The target is a DUF302 domain-containing protein.

Target sequence: MQIKFDYTVKTDKSFEQAAVDIRKAVEAKGWTVLQVYDMKEMLAVKGFELANLKLFEICNAKQAYQFLKEDSLISLCMPCRISLYEKNGEIFISGMRPVMIGEFFPDLDLGELPLKVDEDLRGIVDKAK

Starting minibinder: NEREERREEYIKFLLALMVNALMQFERIKQENDLSEEEVEELFEEYMDKFRQLVDKVRERLQEDSEELDEIIEAFRIMLRALADN

Predicted starting complex, target first:
Amino acid sequence: MQIKFDYTVKTDKSFEQAAVDIRKAVEAKGWTVLQVYDMKEMLAVKGFELANLKLFEICNAKQAYQFLKEDSLISLCMPCRISLYEKNGEIFISGMRPVMIGEFFPDLDLGELPLKVDEDLRGIVDKAK
Amino acid sequence: NEREERREEYIKFLLALMVNALMQFERIKQENDLSEEEVEELFEEYMDKFRQLVDKVRERLQEDSEELDEIIEAFRIMLRALADN
């Protein structure tokens, strides 16, 4: 069975409404939005034009701790990220899937953690869609 | 085939983790007002961590390829750019 690294959905919402709803969905799940990067705005300050792109760094501290106590190298897999981007006039919400952590660290006893965190992330994306 | 598709997903995830590492490095550097020596220590720490992560990919794919070496070099170049600015 092939595991994809991303979970991506299309939304009919406007870019701005999708951004609001991503934050709401993260917070409704009890997770934290650590930072949001507005890449279009950042590059516009420098005179460049880019299609709409925002990057959301999101975290659940308890789940992060549970990963990090097993192997500190997993810190490079954190925080979880959701991208909101416009492509060819369509709006997409894309989550980097935590289930891939289990694929990279097969010798660690992570139990159900990668699957549970992946389910939470996919649920956040689906709620925001 | 399934093996090649799995390889592609692992590489995509590795590239996404490269972005995570670069952003972590920059955040630590900016939030802590690091000295030039401390920035170089952090640079070496992140190079070591990323090499270890790529080693995990080599093990999972049973692969020792030029592509993985190129990914490490790309990381070094970008990390150096962040360290010097």

All structures and binding outcomes below came from computed predictions, not measurements.

## Mutant 1

Tyr10His/Phe13Val/Asn20Tyr changed the binder's first helix. Tyr10 and Phe13 had shared target Met100 and Phe104, while Asn20 hydrogen-bonded to target Arg81 and the Leu76 backbone. Predicted affinity fell steeply, and the binder could not be placed reliably. Lost hydrophobic cover and crowding at a polar site were both plausible causes.

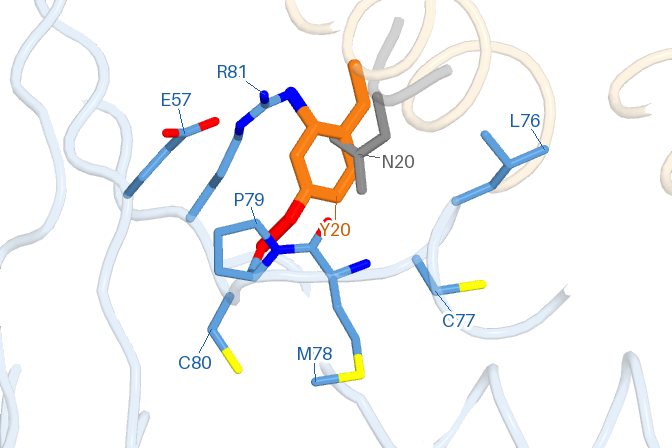
Asn20Tyr near target Leu76, Met78 and Arg81, with the old side chain gray, the new one orange and target residues blue. Only one of the repeated predictions is pictured each time, with dashes for its possible hydrogen bonds; the text goes by what most predictions agree on, which may be fewer bonds.

## Mutant 2

Tyr10Glu/Met23Gln/Lys56Val/Val57Phe replaced residues touching target Met100, Glu103 and Phe104 (Tyr10), Tyr37 (Met23), Leu73 and Phe105 (Lys56), and Phe104 (Val57). The set was predicted to be severely damaging. No dependable complex emerged, though a carboxylate at position 10 would probably suit neither the hydrophobic patch nor target Glu103.

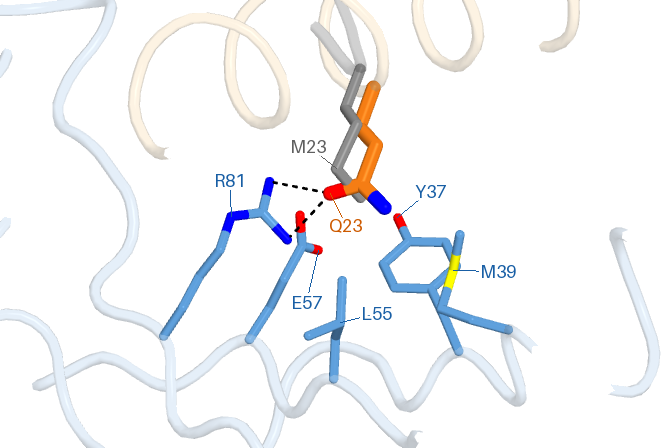
Met23Gln beside target Tyr37, Leu55 and Glu57.

## Mutant 3

In Glu5Asp/Glu9Gln/Lys56Arg/Glu59Lys, the old Glu5 had grazed target Gln2, and Glu9 had touched target Lys4 and Phe5 near the like-charged Asp6. Lys56 had rested on target Leu73 and Phe105, while Glu59 lacked a steady partner.

The predicted effect was positive, and this became the working design. Asp5 settled against target Gln2, and Gln9 kept its backbone hydrogen bond to target Phe5 without the negative charge. Arg56 formed salt bridges with target Asp71 and Asp107 and bonded to the Phe104 backbone. Better charge matching likely helped, although no mutation was isolated.

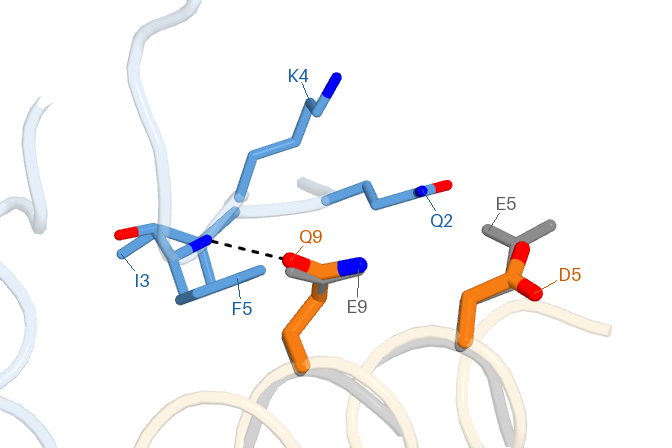
Glu9Gln and Glu5Asp along target Gln2, Ile3, Lys4 and Phe5.

## Mutant 4

Lys12Met/Asn20Met/Lys49Thr altered Lys12 on target Phe5, Asn20 with its bonds to target Leu76 and Arg81, and Lys49 on target Leu73 and Leu76. This mutant was predicted to bind much worse. Met12 kept its contact, but Met20 lay against target Met78 and Arg81 without hydrogen bonding, and Thr49 missed target Leu73. Binder Leu14, Ala16 and Leu17 also lost contacts, suggesting that Asn20 had helped seat the helix.

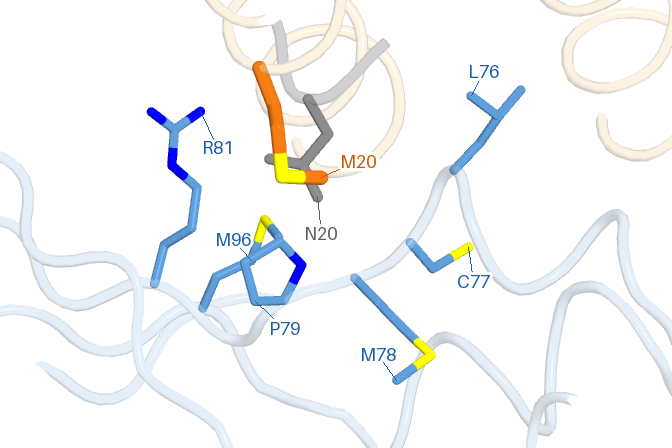
Asn20Met among target Leu76, Met78, Pro79 and Arg81.

## Mutant 5

Lys49Met/Gln52Arg changed second-helix residues that both touched target Leu73, with Lys49 also reaching target Leu76. Predicted affinity rose, and the pair joined the working design. Both new residues kept the same partners, so the contacts explained little. Methionine may have suited the leucines by offering lysine's reach without its charge.

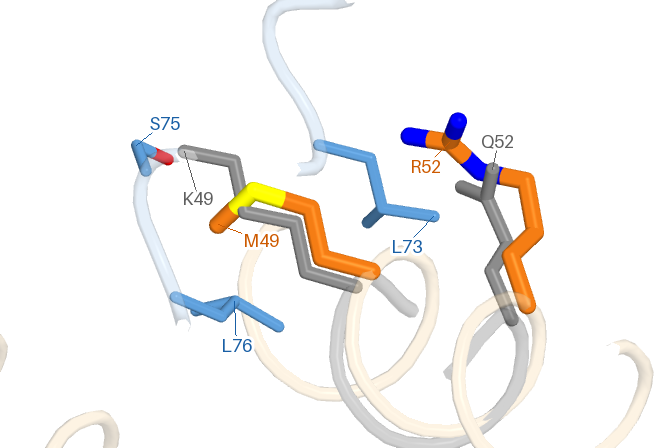
Lys49Met and Gln52Arg beside target Leu73, Ser75 and Leu76.

## Mutant 6

Tyr10Asn/Leu14Ile/Met23Asn/Val57Ile changed three binder residues around target Phe104, plus Met23 on target Tyr37. The predicted effect was strongly negative. The binding mode was left uncertain, but short, polar asparagines seemed poor covers for these aromatic rings.

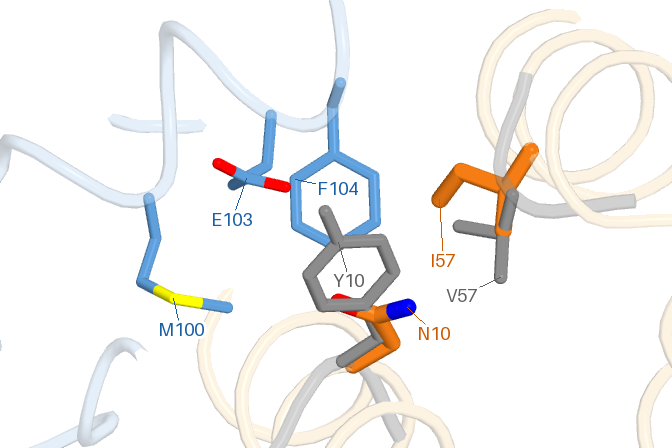
Tyr10Asn and Val57Ile near target Met100, Glu103 and Phe104.

## Mutant 7

Arg6Tyr/Tyr10Leu/Leu17Val came next. Arg6 by then only brushed target Gln2, Tyr10 covered target Met100 and Phe104 and hydrogen-bonded to Glu103, and Leu17 lay by target Cys77.

The combination was predicted to be advantageous and was carried forward. Tyr6 contacted target Ile3 and took over the bond to Glu103, while Leu10 retained the hydrophobic contacts. Val17 fitted against target Leu76 and Cys77, and binder Asn20 gained a bond to the target Pro79 backbone. Splitting Tyr10's polar and hydrophobic roles between two positions may have improved the fit.

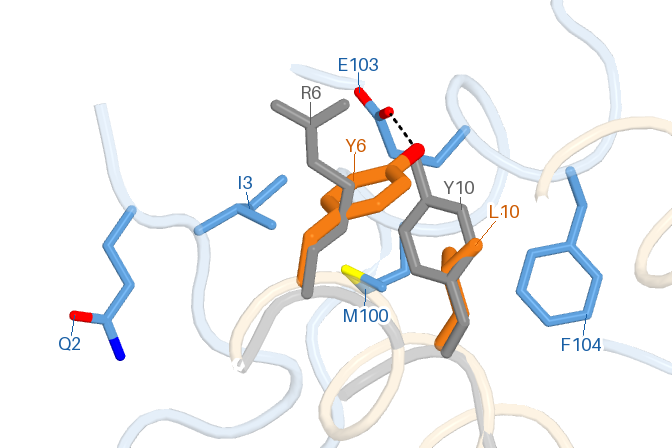
Tyr10Leu and Arg6Tyr facing target Ile3, Met100, Glu103 and Phe104.

## Mutant 8

Gln9Met/Asn20Lys/Gln24Val/Arg56Lys replaced residues that all bonded to the target's backbone: Gln9 at Phe5, Asn20 at Cys77 through Pro79, Gln24 at Ser75 and Met78, and Arg56 at Phe104. Predicted affinity dropped sharply, and no trustworthy pose was found. Removing the side-chain amides probably cost hydrogen bonds, and Lys20 would have brought positive charge near target Arg81.

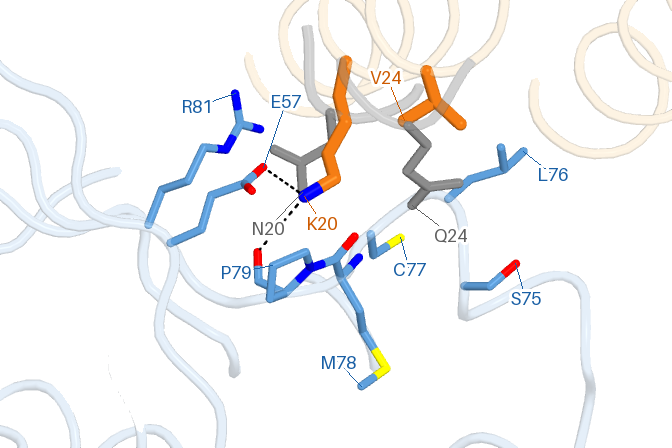
Asn20Lys and Gln24Val beside target Ser75 through Pro79 and Arg81.

## Mutant 9

Leu10Val/Arg56Lys shortened Leu10, on target Met100 and Phe104, and Arg56, paired with target Asp71 and Asp107. The pair was predicted to bind worse than the working design. Val10 no longer reached target Met100. Lys56 lay on target Leu73 and Phe105 without arginine's polar bonds, although binder Lys59 picked up target Asp107. Either loss could have been responsible.

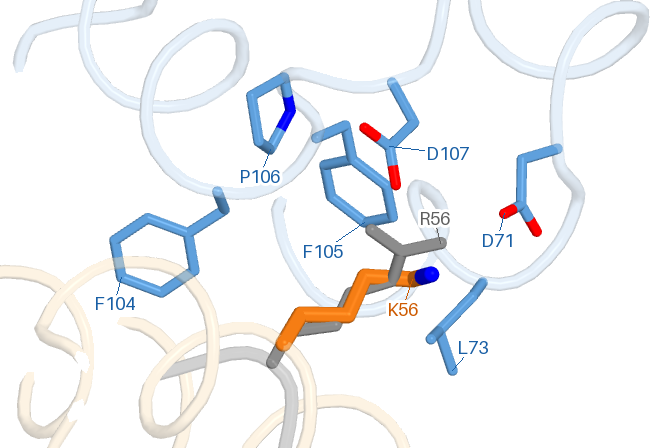
Arg56Lys among target Asp71, Leu73, Phe105 and Asp107.

## Mutant 10

Phe13Ile/Leu14Asn/Ala21Val/Arg56His included Phe13, nestled among target Phe5, Met96, Met100, Ile101 and Phe104. Leu14 had touched target Phe104, Ala21 had skimmed target Leu76, and Arg56 had bridged the target aspartates. These mutations were predicted to be highly damaging. The pose was unresolved, but isoleucine probably could not fill the ring's space, nor histidine match arginine's reach.

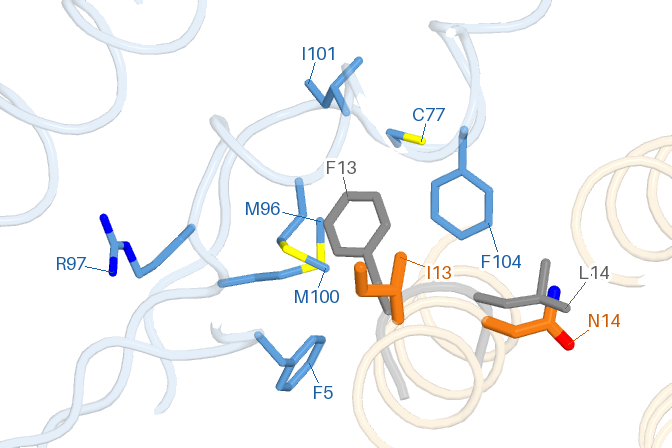
Phe13Ile and Leu14Asn near target Phe5, Met96, Met100, Ile101 and Phe104.

## Mutant 11

Met23Pro/Arg27Lys/Phe50Pro changed Met23 and Arg27, both against target Tyr37, with Arg27 also salt-bridged to target Glu57. Phe50 had only lightly met target Leu76. A large fall in predicted affinity followed, with no credible placement of the binder. A proline in each helix likely disturbed the fold.

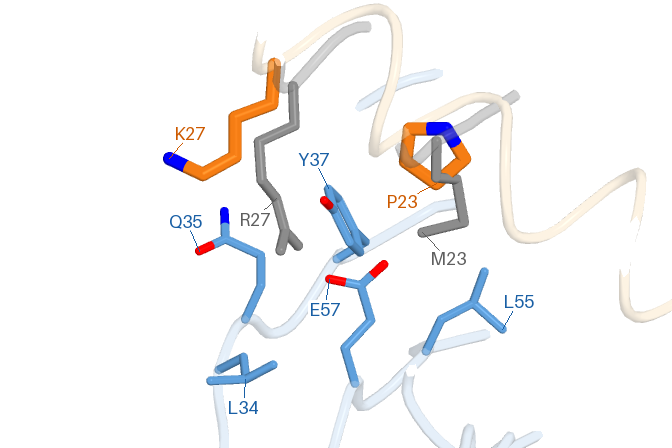
Met23Pro and Arg27Lys near target Tyr37 and Glu57, with the mutant laid onto the earlier design's pose.

## Mutant 12

Leu10Tyr/Arg27Gln/Tyr46Phe altered Leu10 on target Met100 and Phe104, Arg27 at target Tyr37 and Glu57, and Tyr46 on target Leu76. The mutant was predicted to bind far worse. Phe46 kept its contact, but Gln27 lost the salt bridge and hydrogen bond. Tyr10 reclaimed target Glu103 while binder Tyr6 lost it, suggesting that the tyrosines competed.

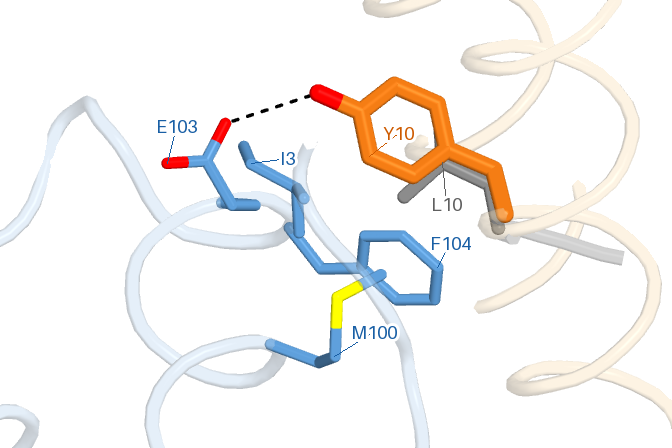
Leu10Tyr against target Met100, Glu103 and Phe104.

## Mutant 13

Asp5Glu/Gln9Glu/Leu10Tyr/Arg56Lys restored starting residues at positions touching target Gln2, Lys4 and Phe5, Met100 and Phe104, and Asp71 and Asp107, respectively. The effect on predicted binding was large and negative. Glu9 again sat near target Asp6, Lys56 lacked the salt bridges, and binder Tyr6 again ceded target Glu103 to Tyr10. Several small losses probably added up.

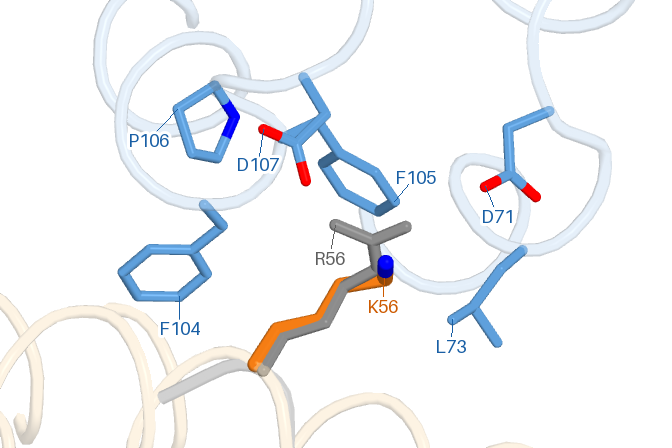
Arg56Lys near target Asp71, Phe104, Phe105 and Asp107.

## Mutant 14

Leu10Ile/Phe50Leu swapped Leu10, on target Met100 and Phe104, and Phe50, at the fringe of target Leu76. Predicted affinity fell. Leu50 stayed peripheral, while Ile10 touched target Glu103 and Phe104 but, like valine, missed Met100. Branching close to the backbone may have fitted poorly there, though position 50 could also have contributed.

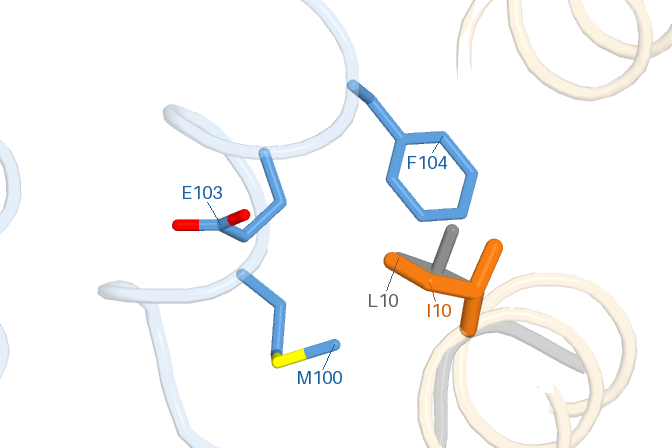
Leu10Ile beside target Met100, Glu103 and Phe104.

## Mutant 15

Val17Tyr/Met23Tyr/Arg27Tyr replaced Val17 on target Leu76 and Cys77, Met23 on target Tyr37, and Arg27 at target Tyr37 and Glu57. The trio was predicted to be very damaging. Tyr17 additionally reached target Met96 and Phe104, but Tyr23 and Tyr27 found no stable partners. Binder Ala16 and Val19 lost target Arg81, suggesting that the added bulk had shifted the helix.

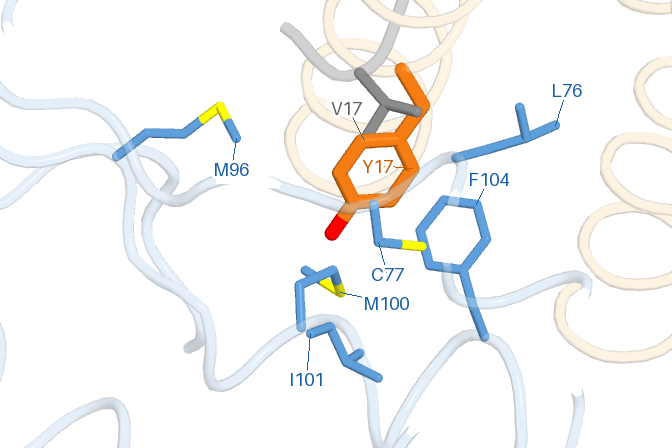
Val17Tyr among target Leu76, Cys77, Met96 and Phe104.

## Mutant 16

Asp5Glu/Gln24Glu/Phe50Ala/Leu53His changed Asp5 by target Gln2, Gln24 on the target Ser75 and Met78 backbone, and Phe50 near target Leu76. Leu53 had sat among target Leu73, Leu76, Phe104 and Phe105. Predicted affinity fell heavily, and the complex could not be modelled with confidence. Histidine probably suited that hydrophobic cluster poorly, and Glu24 would lack glutamine's hydrogen-bond donor.

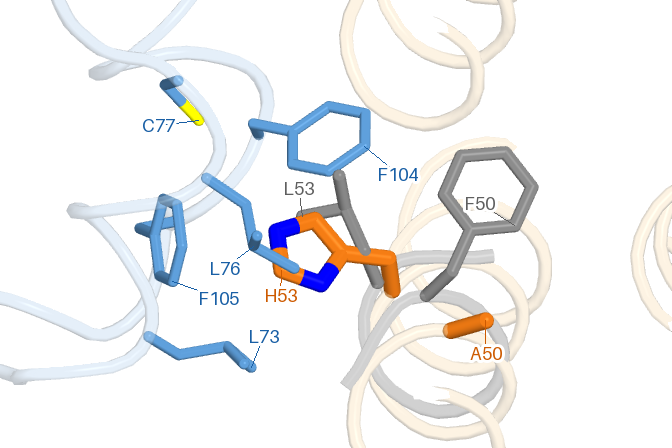
Leu53His and Phe50Ala near target Leu73, Leu76, Phe104 and Phe105.

## The final design

Mutant 7 was the best overall, carrying the mutations of mutants 3, 5 and 7. It was predicted to bind far better than the starting design, with a confidently modelled interface.

Final sequence: NEREDYREQLIKFLLAVMVNALMQFERIKQENDLSEEEVEELFEEYMDMFRRLVDRVRKRLQEDSEELDEIIEAFRIMLRALADN

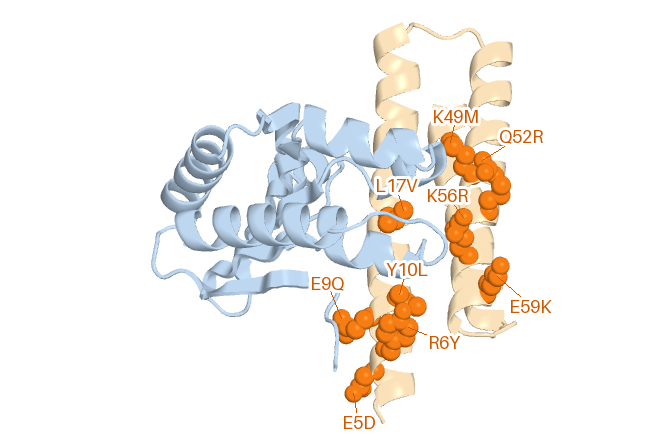
The final complex, with the target pale blue, the binder pale orange and side chains that differ from the start as orange spheres.

## What this target wants

The predictions favored hydrophobic cover around target Phe104, supplied by binder Leu10, Phe13, Leu14, Leu53 and Val57. Position 10 did best as leucine, with Tyr6 bonding to target Glu103. A compact Val17 and a long, uncharged Met49 suited the surface around target Leu76, and Met23 covered target Tyr37.

Polar contacts framed this core. The favored designs had amides at binder positions 9, 20 and 24 for the target's exposed backbone, with Asn20 also engaging target Arg81. They had arginines at 27, 56 and 60 to pair with target Glu57, Asp71 and Asp107, and Glu103, respectively.

The predictions disfavored mutants that lost those amides or the arginines at 27 and 56, put small polar residues on the hydrophobic patches, added tyrosines at 17, 23 and 27, or placed prolines in the helices. Because mutations always came in groups, each preference for a single position remained an inference.